Designing a minibinder against a Bacillota DUF3006 protein

The binder covers two kinds of surface on its target, a DUF3006 domain-containing protein from Bacillota. One is the C-terminal helix and the tail beyond it, where hydrophobic side chains lie among charged ones. The other is a largely charged patch of strands.

Target sequence: MTYIVDRIEGRLAVCEKEDGSFVDIPLDELPFGVKAGDVLSVKDNVINLDKVATKERKEKMNEIMKDMWE

Starting minibinder, 93 residues: QNHYSASDNVYAWKGGKQYKIKPKKVEALLEVLSVKSEKGYTARRETDEDGEEVDFVIFDASKVSDKERAEVLARVDRALKEGKKPFDVIKNQ

The predicted pose of the binder on its target:
């Protein structure tokens, strides 16, 4: 199960699930430094930062956005 | 101007202004941003390499008619005149 961090509000990461709904996850339950755009892996009620997926998603998004405007 | 492209289903703002997205980028954007919403539309916020925020509003044409899309975009346009951002308008409804 995968979440994408939508934004940080205070001590909560507001995350989007695969179905488009949202869940708030306390930052105390997440690795240090979690920020918007990070990909979280949720398995057996354990939430981890998926560093590979996060990097791949950001690199792909940056590549798309580099020459995106008409 | 390709009406068969998904370009009618992805809109983007930077600095509160809407800019046109190259048609060749639209399919890749939809794959990465993914519209998985019961309403058939959602917003995403990304940060470009210069650190500037880019807000996207994304539509699923199978769930949202042309009329509904226009109504959503009109609501975003009105909110922009009030100093609000597209992401915040869509996520707070």
């Amino acid at each position: 199960m995968t979440y994408i961090v939508d934004r940080i509000e205070g001590r909560l990461a507001v995350c989007e699930k695969e179905d488009g709904s949202f869940v708030d996850i306390p930052l105390d339950e997440l690795p240090f430094g979690v920020k918007a755009g990070d990909v979280l892996s949720v398995k057996d009620n354990v939430i981890n930062l998926d560093k590979v997926a996060t990097k791949e998603r950001k690199e792909k998004m940056n590549e798309i956005m580099k020459d995106m405007w008409e | 101007q390709n009406h068969y492209s998904a370009s009618d289903n992805v809109y983007a703002w930077k600095g509160g202004k809407q800019y046109k997205i190259k048609p060749k980028k639209v399919e890749a954007l939809l794959e990465v941003l993914s519209v998985k919403s019961e309403k058939g539309y959602t917003a995403r916020r990304e940060t470009d390499e210069d650190g500037e925020e880019v807000d996207f509003v994304i539509f699923d044409a199978s769930k949202v008619s042309d009329k509904e899309r226009a109504e959503v975009l009109a609501r975003v346009d009105r909110a922009l005149k009030e100093g609000k951002k597209p992401f915040d308008v869509i996520k707070n409804q």

All structures here are computer models, and every effect on binding is predicted from them, not measured. Each design makes several swaps in the working design, meaning the best one so far. Target residues are always labelled as such; all others belong to the binder.

1. D48E + K67E changes a strand 2 aspartate that grazes target M65 and a helix 2 lysine with no lasting contact. The pair is predicted to be tolerated, with essentially no change, so the starting sequence remains the working design. The longer E48 rests on target M65 and hydrogen-bonds to target W69, but these contacts bring no evident benefit.

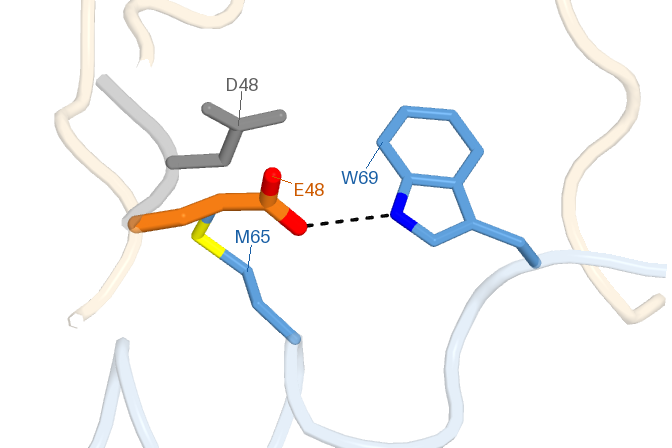
D48E beside target M65 and W69, with the old side chain gray, the new one orange and target residues blue. Only one of the repeated predictions is pictured each time, with dashes for its possible hydrogen bonds; the description keeps to bonds found in a majority of the models.

2. A12Q + A28V + K36I + E46D alters alanines touching target W69 and I64, a loop lysine skimming the target, and a strand 2 glutamate salt-bridged to target R57. The prediction is that this is damaging. No reliable pose emerges, so any explanation is tentative, though the shorter aspartate may struggle to reach the arginine.

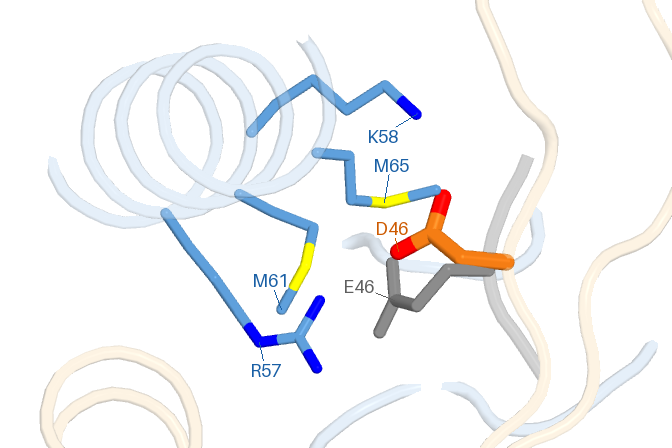
E46D laid onto the earlier pose, near target R57, K58, M61 and M65.

3. In W13F + Y19R + V32L, W13 has no stable contact, loop residue Y19 lies against target W69, and V32 in helix 1 meets target K60 and M61. Predicted to be advantageous, this becomes the working design. R19 keeps the tryptophan contact, while L32 also reaches target R57 and forms a backbone hydrogen bond with it. Elsewhere, F87 and I90 hydrogen-bond to target R7, and K91 pairs with target E9. Leucine's reach may help, but no swap is isolated.

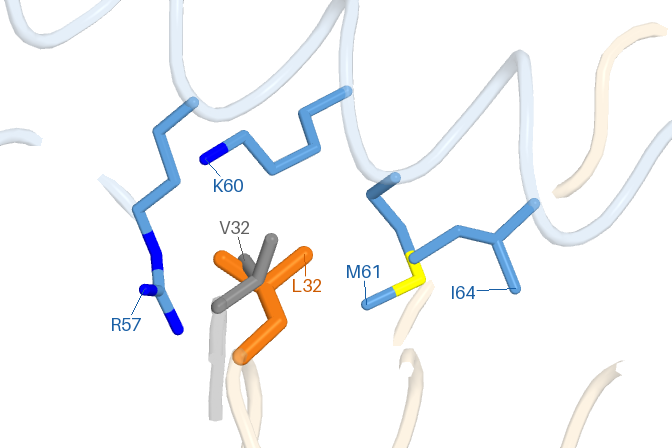
V32L among target R57, K60, M61 and I64.

4. K22H + L32I + F87L replaces a loop lysine that grips target D67 through E70, the new leucine, and a loop phenylalanine lying on target R7. These swaps are predicted to be damaging. H22 retains the backbone bond to target M68 but loses the salt bridge to target D67, I32 releases target R57, and L87 has no stable partner. Losses at several sites probably add up.

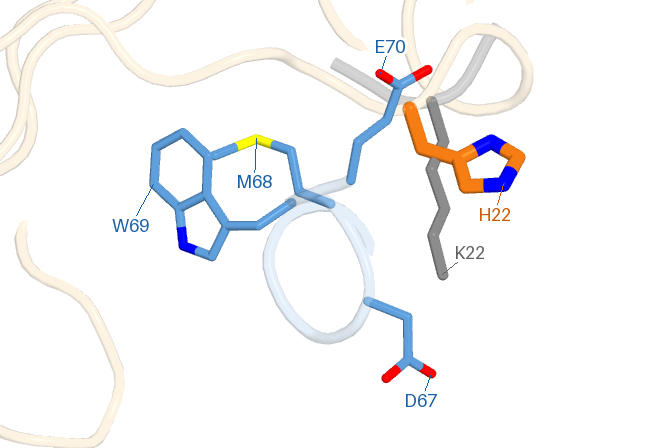
K22H beside target D67, M68, W69 and E70.

5. I21V + L30M trims a loop residue touching target M68 and changes a helix 1 residue outside the interface. The result is predicted to be advantageous, and both swaps are carried forward. V21 touches target W69 as well as target M68, so a smaller hydrophobic side chain may let the tail settle closer. An indirect effect of M30 is also possible.

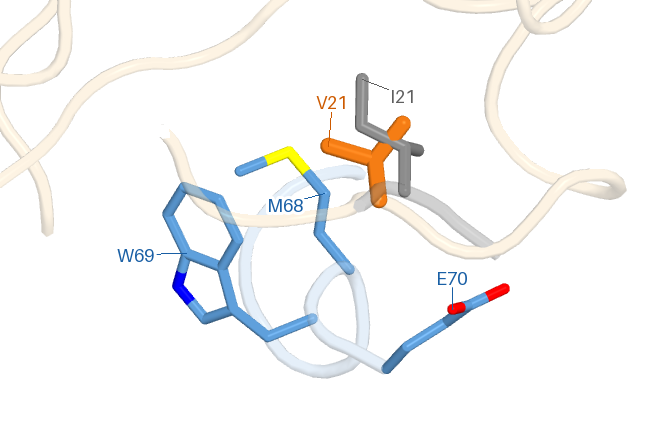
I21V near target M68, W69 and E70.

6. R44K + V54I involves a strand 2 arginine salt-bridged to target D6 and E16, and a strand 3 valine against target M65 and W69. Together they are predicted to be damaging. K44 keeps both bridges, while I54 loses target M65. Either that lost packing or lysine's more limited hydrogen bonding could be responsible.

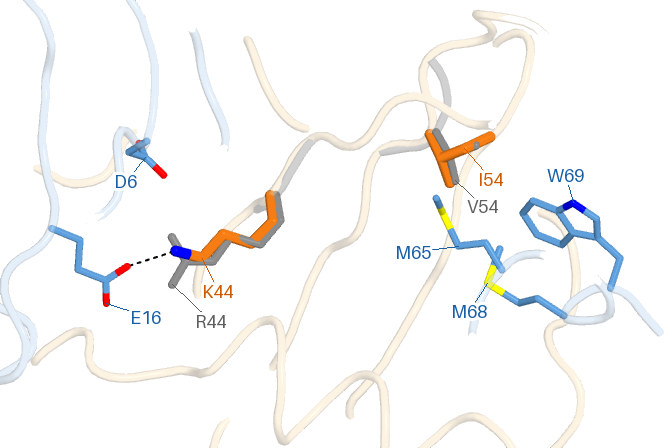
V54I and R44K with target D6, E16, M65 and W69.

7. A12V + K14R + R19F + K22E changes three residues around target W69 and the lysine paired with target D67. This design is predicted to be severely damaging. The first three positions still touch the tryptophan, but E22 disengages and K20 loses its backbone bond to target E70. A likely cause is repulsion between the new glutamate and the acidic tail.

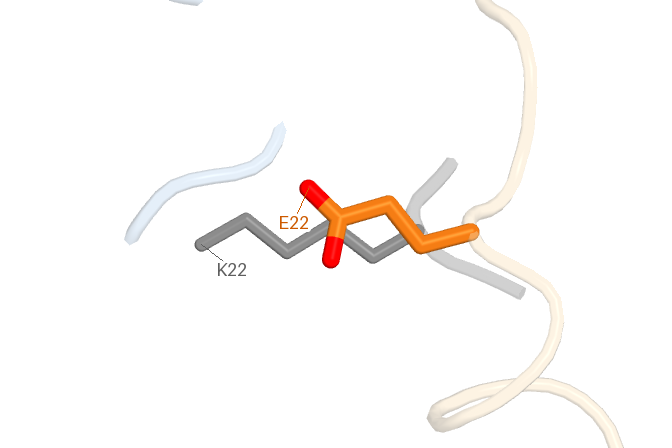
K22E, with the old binder laid onto the new pose and no target residue close enough to draw.

8. R44K + E52N + V54I again alters the partners of target D6, E16, M65 and W69, adding a strand 3 position with no lasting contact. The combination is predicted to be damaging. K44 now bridges only to target E16, I54 loses target M65, and the binder's bonds to target R7 and E9 disappear. A looser hold on the strands may explain the result.

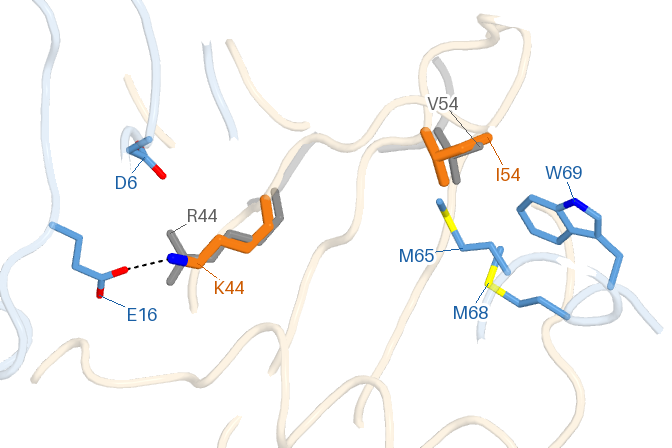
V54I and R44K near target D6, E16, M65 and W69.

9. R44K + D48E changes the arginine bridging target D6 and E16 and the aspartate grazing target M65. The predicted effect is damaging. E48 gains contacts with target M65 and W69, while K44 loses target D6. Since D48E is tolerated in design 1, suspicion falls on the lysine: arginine's broad guanidinium group probably serves two carboxylates better.

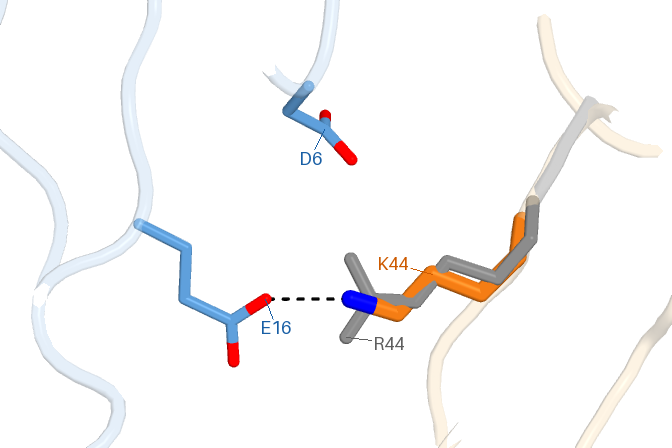
R44K beside target D6 and E16.

10. N2S + T42S + V54I + V57I changes three residues without stable contacts, in the N-terminal loop and strands 2 and 3, plus the valine on target M65 and W69. This set is predicted to be advantageous and becomes the working design. I54 touches only target W69, and K36 gains a backbone hydrogen bond to target E16. The contacts do not clearly explain the gain, but it suggests that R44K is the liability in designs 6 and 8.

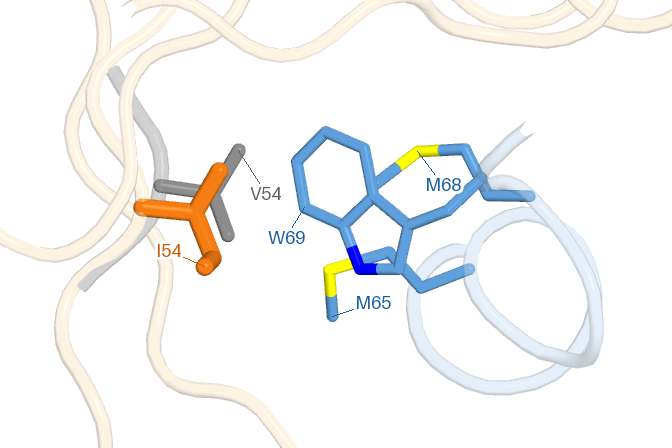
V54I near target M65, M68 and W69.

11. K20I + V21S + A28L + V35R alters two loop residues holding target M68 through E70, a helix 1 alanine on target I64, and a loop valine on target E16. The swaps are predicted to be highly damaging. I20 and S21 largely let go, and K22 loses its backbone bond to target M68. L28 keeps its contact, and R35 bridges to target D6 and E16. Loosening the tail apparently outweighs the new salt bridges.

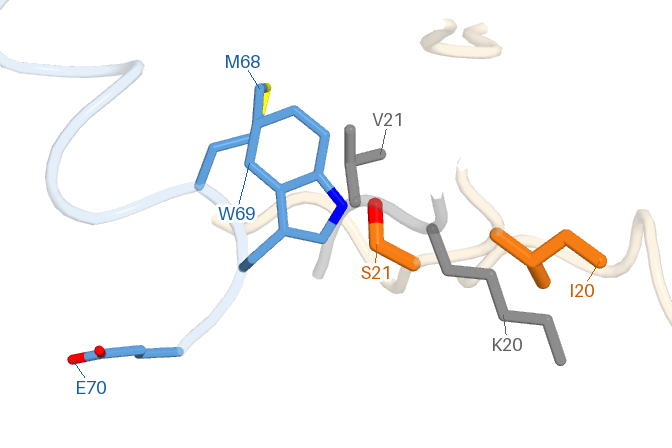
V21S and K20I beside target M68, W69 and E70.

12. I54V + F56W changes two strand 3 residues, the first touching target W69 and the second target M61 and M68. A strongly damaging effect is predicted. Both keep their partners, so their contacts explain little. The bulkier tryptophan may crowd the hydrophobic cluster, which would fit neighbouring L29 moving from target M68 to target M61.

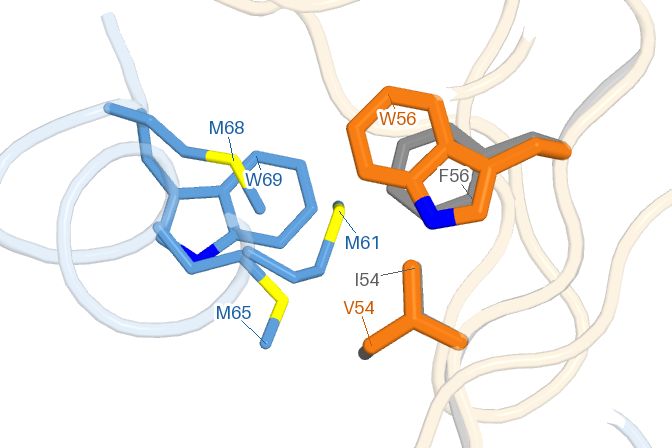
F56W and I54V among target M61, M65, M68 and W69.

13. L29I + V35G + R44M replaces a helix 1 leucine on target I64 and M68, the valine on target E16, and the arginine bridging target D6 and E16. This is predicted to be severely damaging. I29 loses target M68, G35 hardly reaches the target, and neutral M44 cannot form salt bridges. E46 also trades target R57 for target K58. Lost charge pairing and lost packing probably both contribute.

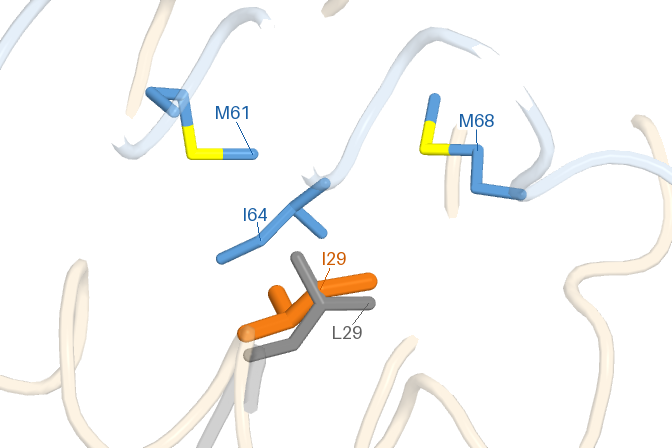
L29I near target M61, I64 and M68.

14. K14E + R44K + F56E + F87I changes the partners of target W69, of target D6 and E16, of target M61 and M68, and of target R7, respectively. The design is predicted to be highly damaging. It cannot be placed reliably on the target, so its contacts are unknown. Burying a glutamate against methionines is plausibly costly, on top of the already suspect R44K.

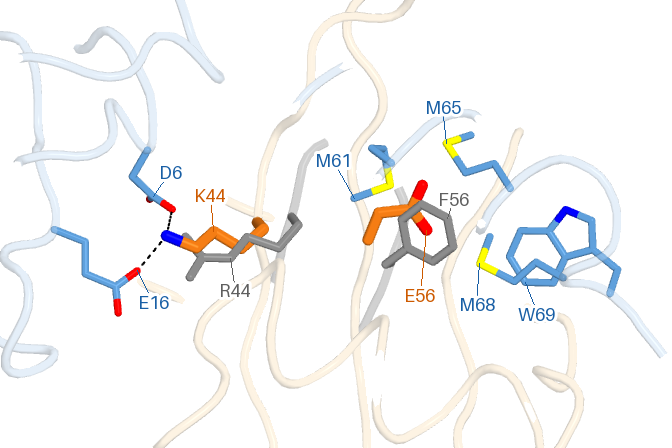
R44K and F56E with target D6, E16, M61 and M68.

15. K22R + E46N + F87M involves the lysine gripping the tail, the glutamate that pairs with target R57 and lies on target M61 and M65, and the phenylalanine on target R7. The outcome is predicted to be strongly damaging. R22 and M87 preserve most of the old contacts, whereas N46 keeps only target M61. Removing the negative charge at position 46 is therefore the likeliest cause.

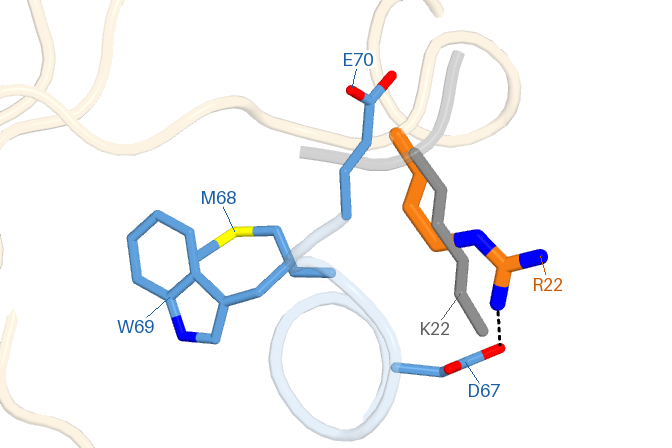
K22R beside target D67, M68, W69 and E70.

16. R19Y + K20E + L32M + E46R alters loop residues on target W69 and E70, the leucine on target K60 and M61, and the glutamate paired with target R57. These swaps are predicted to be severely damaging. The binder shifts: R46 pairs with target D6 and E20 leaves target E70, although Y19 and M32 stay engaged. Each charge reversal would put like charges together in the old pose, which may drive the movement.

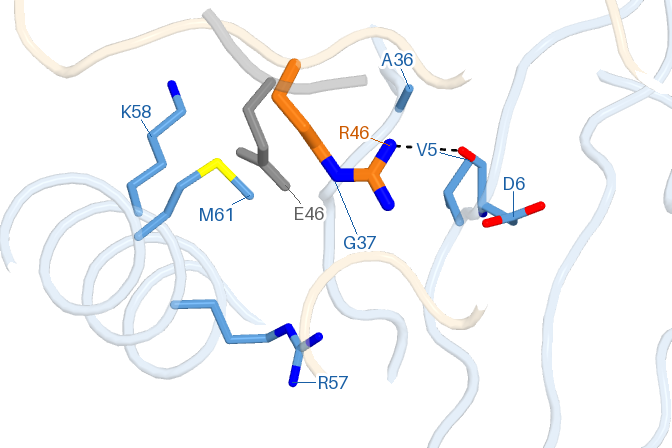
E46R near target D6, G37, R57 and M61.

17. R19V + N92H replaces the arginine on target W69 and a C-terminal loop asparagine that hydrogen-bonds to target D6 and touches target F22. The pair is predicted to be highly damaging. V19 still meets the tryptophan, but K14 no longer does, and H92 bonds to target R7 and E9 instead. Thinner cover around the tryptophan or the rearranged loop could be to blame.

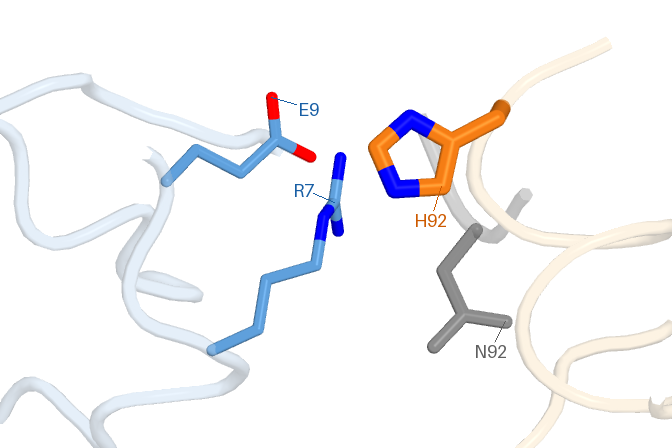
N92H near target R7 and E9, with the old binder laid onto the new pose.

18. K36F + F56H + Q93T changes the lysine with a backbone bond to target E16, the phenylalanine on target M61 and M68, and the terminal glutamine on target F22. Their predicted effect is strongly damaging. F36 lies against target E16 and G20, but H56 only grazes target M68 and T93 loses contact. A smaller, more polar ring probably suits the methionines poorly.

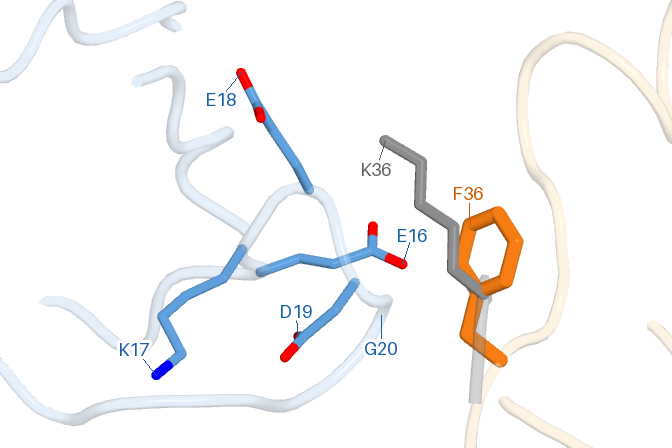
K36F beside target E16 through G20.

19. R19H + A28I alters the arginine on target W69 and the alanine facing target I64. This design is predicted to be damaging. Both new residues keep those partners, but K25 loses its hold on target I64 and K66, and L29 loses target M68. The bulkier isoleucine may displace helix 1, though histidine could also contribute.

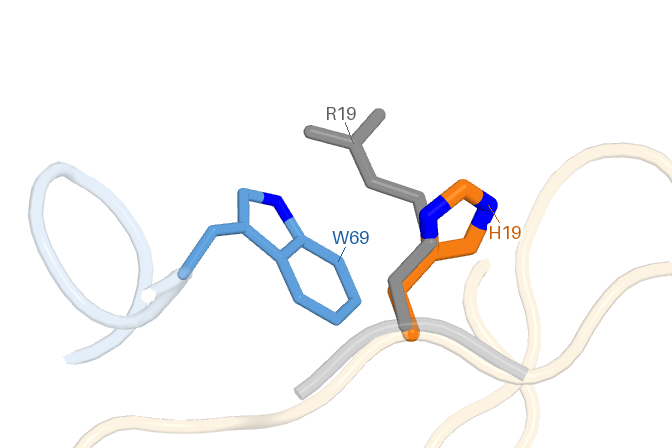
R19H beside target W69.

The best overall is design 10, which is predicted to bind far better than the starting sequence and has a confidently modelled interface. It carries N2S + W13F + Y19R + I21V + L30M + V32L + T42S + V54I + V57I, accumulated from designs 3, 5 and 10.

Final sequence: QSHYSASDNVYAFKGGKQRKVKPKKVEALMELLSVKSEKGYSARRETDEDGEEIDFIIFDASKVSDKERAEVLARVDRALKEGKKPFDVIKNQ

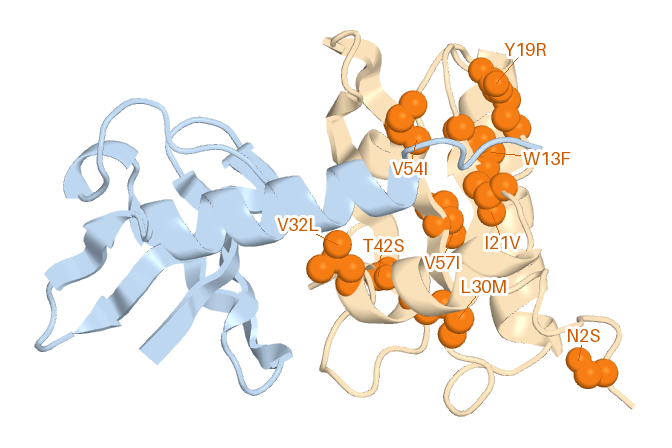
The final complex, with the target pale blue, the binder pale orange and side chains that differ from the start as orange spheres.

Against the target's helix and tail, the predictions favor a hydrophobic surface of closely matched size: small A28, leucines at 29, 32 and 33, and F56, together covering target M61, I64 and M68. A12, K14, R19, V21 and I54 surround target W69. K20 and K22 hold the tail through backbone hydrogen bonds, and a positive side chain at 22 pairs with target D67.

Beside this core, the predictions favor complementary charges: arginine at 44 for target D6 and E16, and glutamate at 46 for target R57. F87 and residues 90 to 93 extend the interface across target D6, R7, E9 and F22.

Because swaps always come in groups, the cautions are inferences. Designs are predicted to fare worse with acids at 20 or 22, a polar residue at 21, extra bulk at 28, a larger or more polar residue at 56, or any tested replacement of R44, E46 or F87, even a conservative one.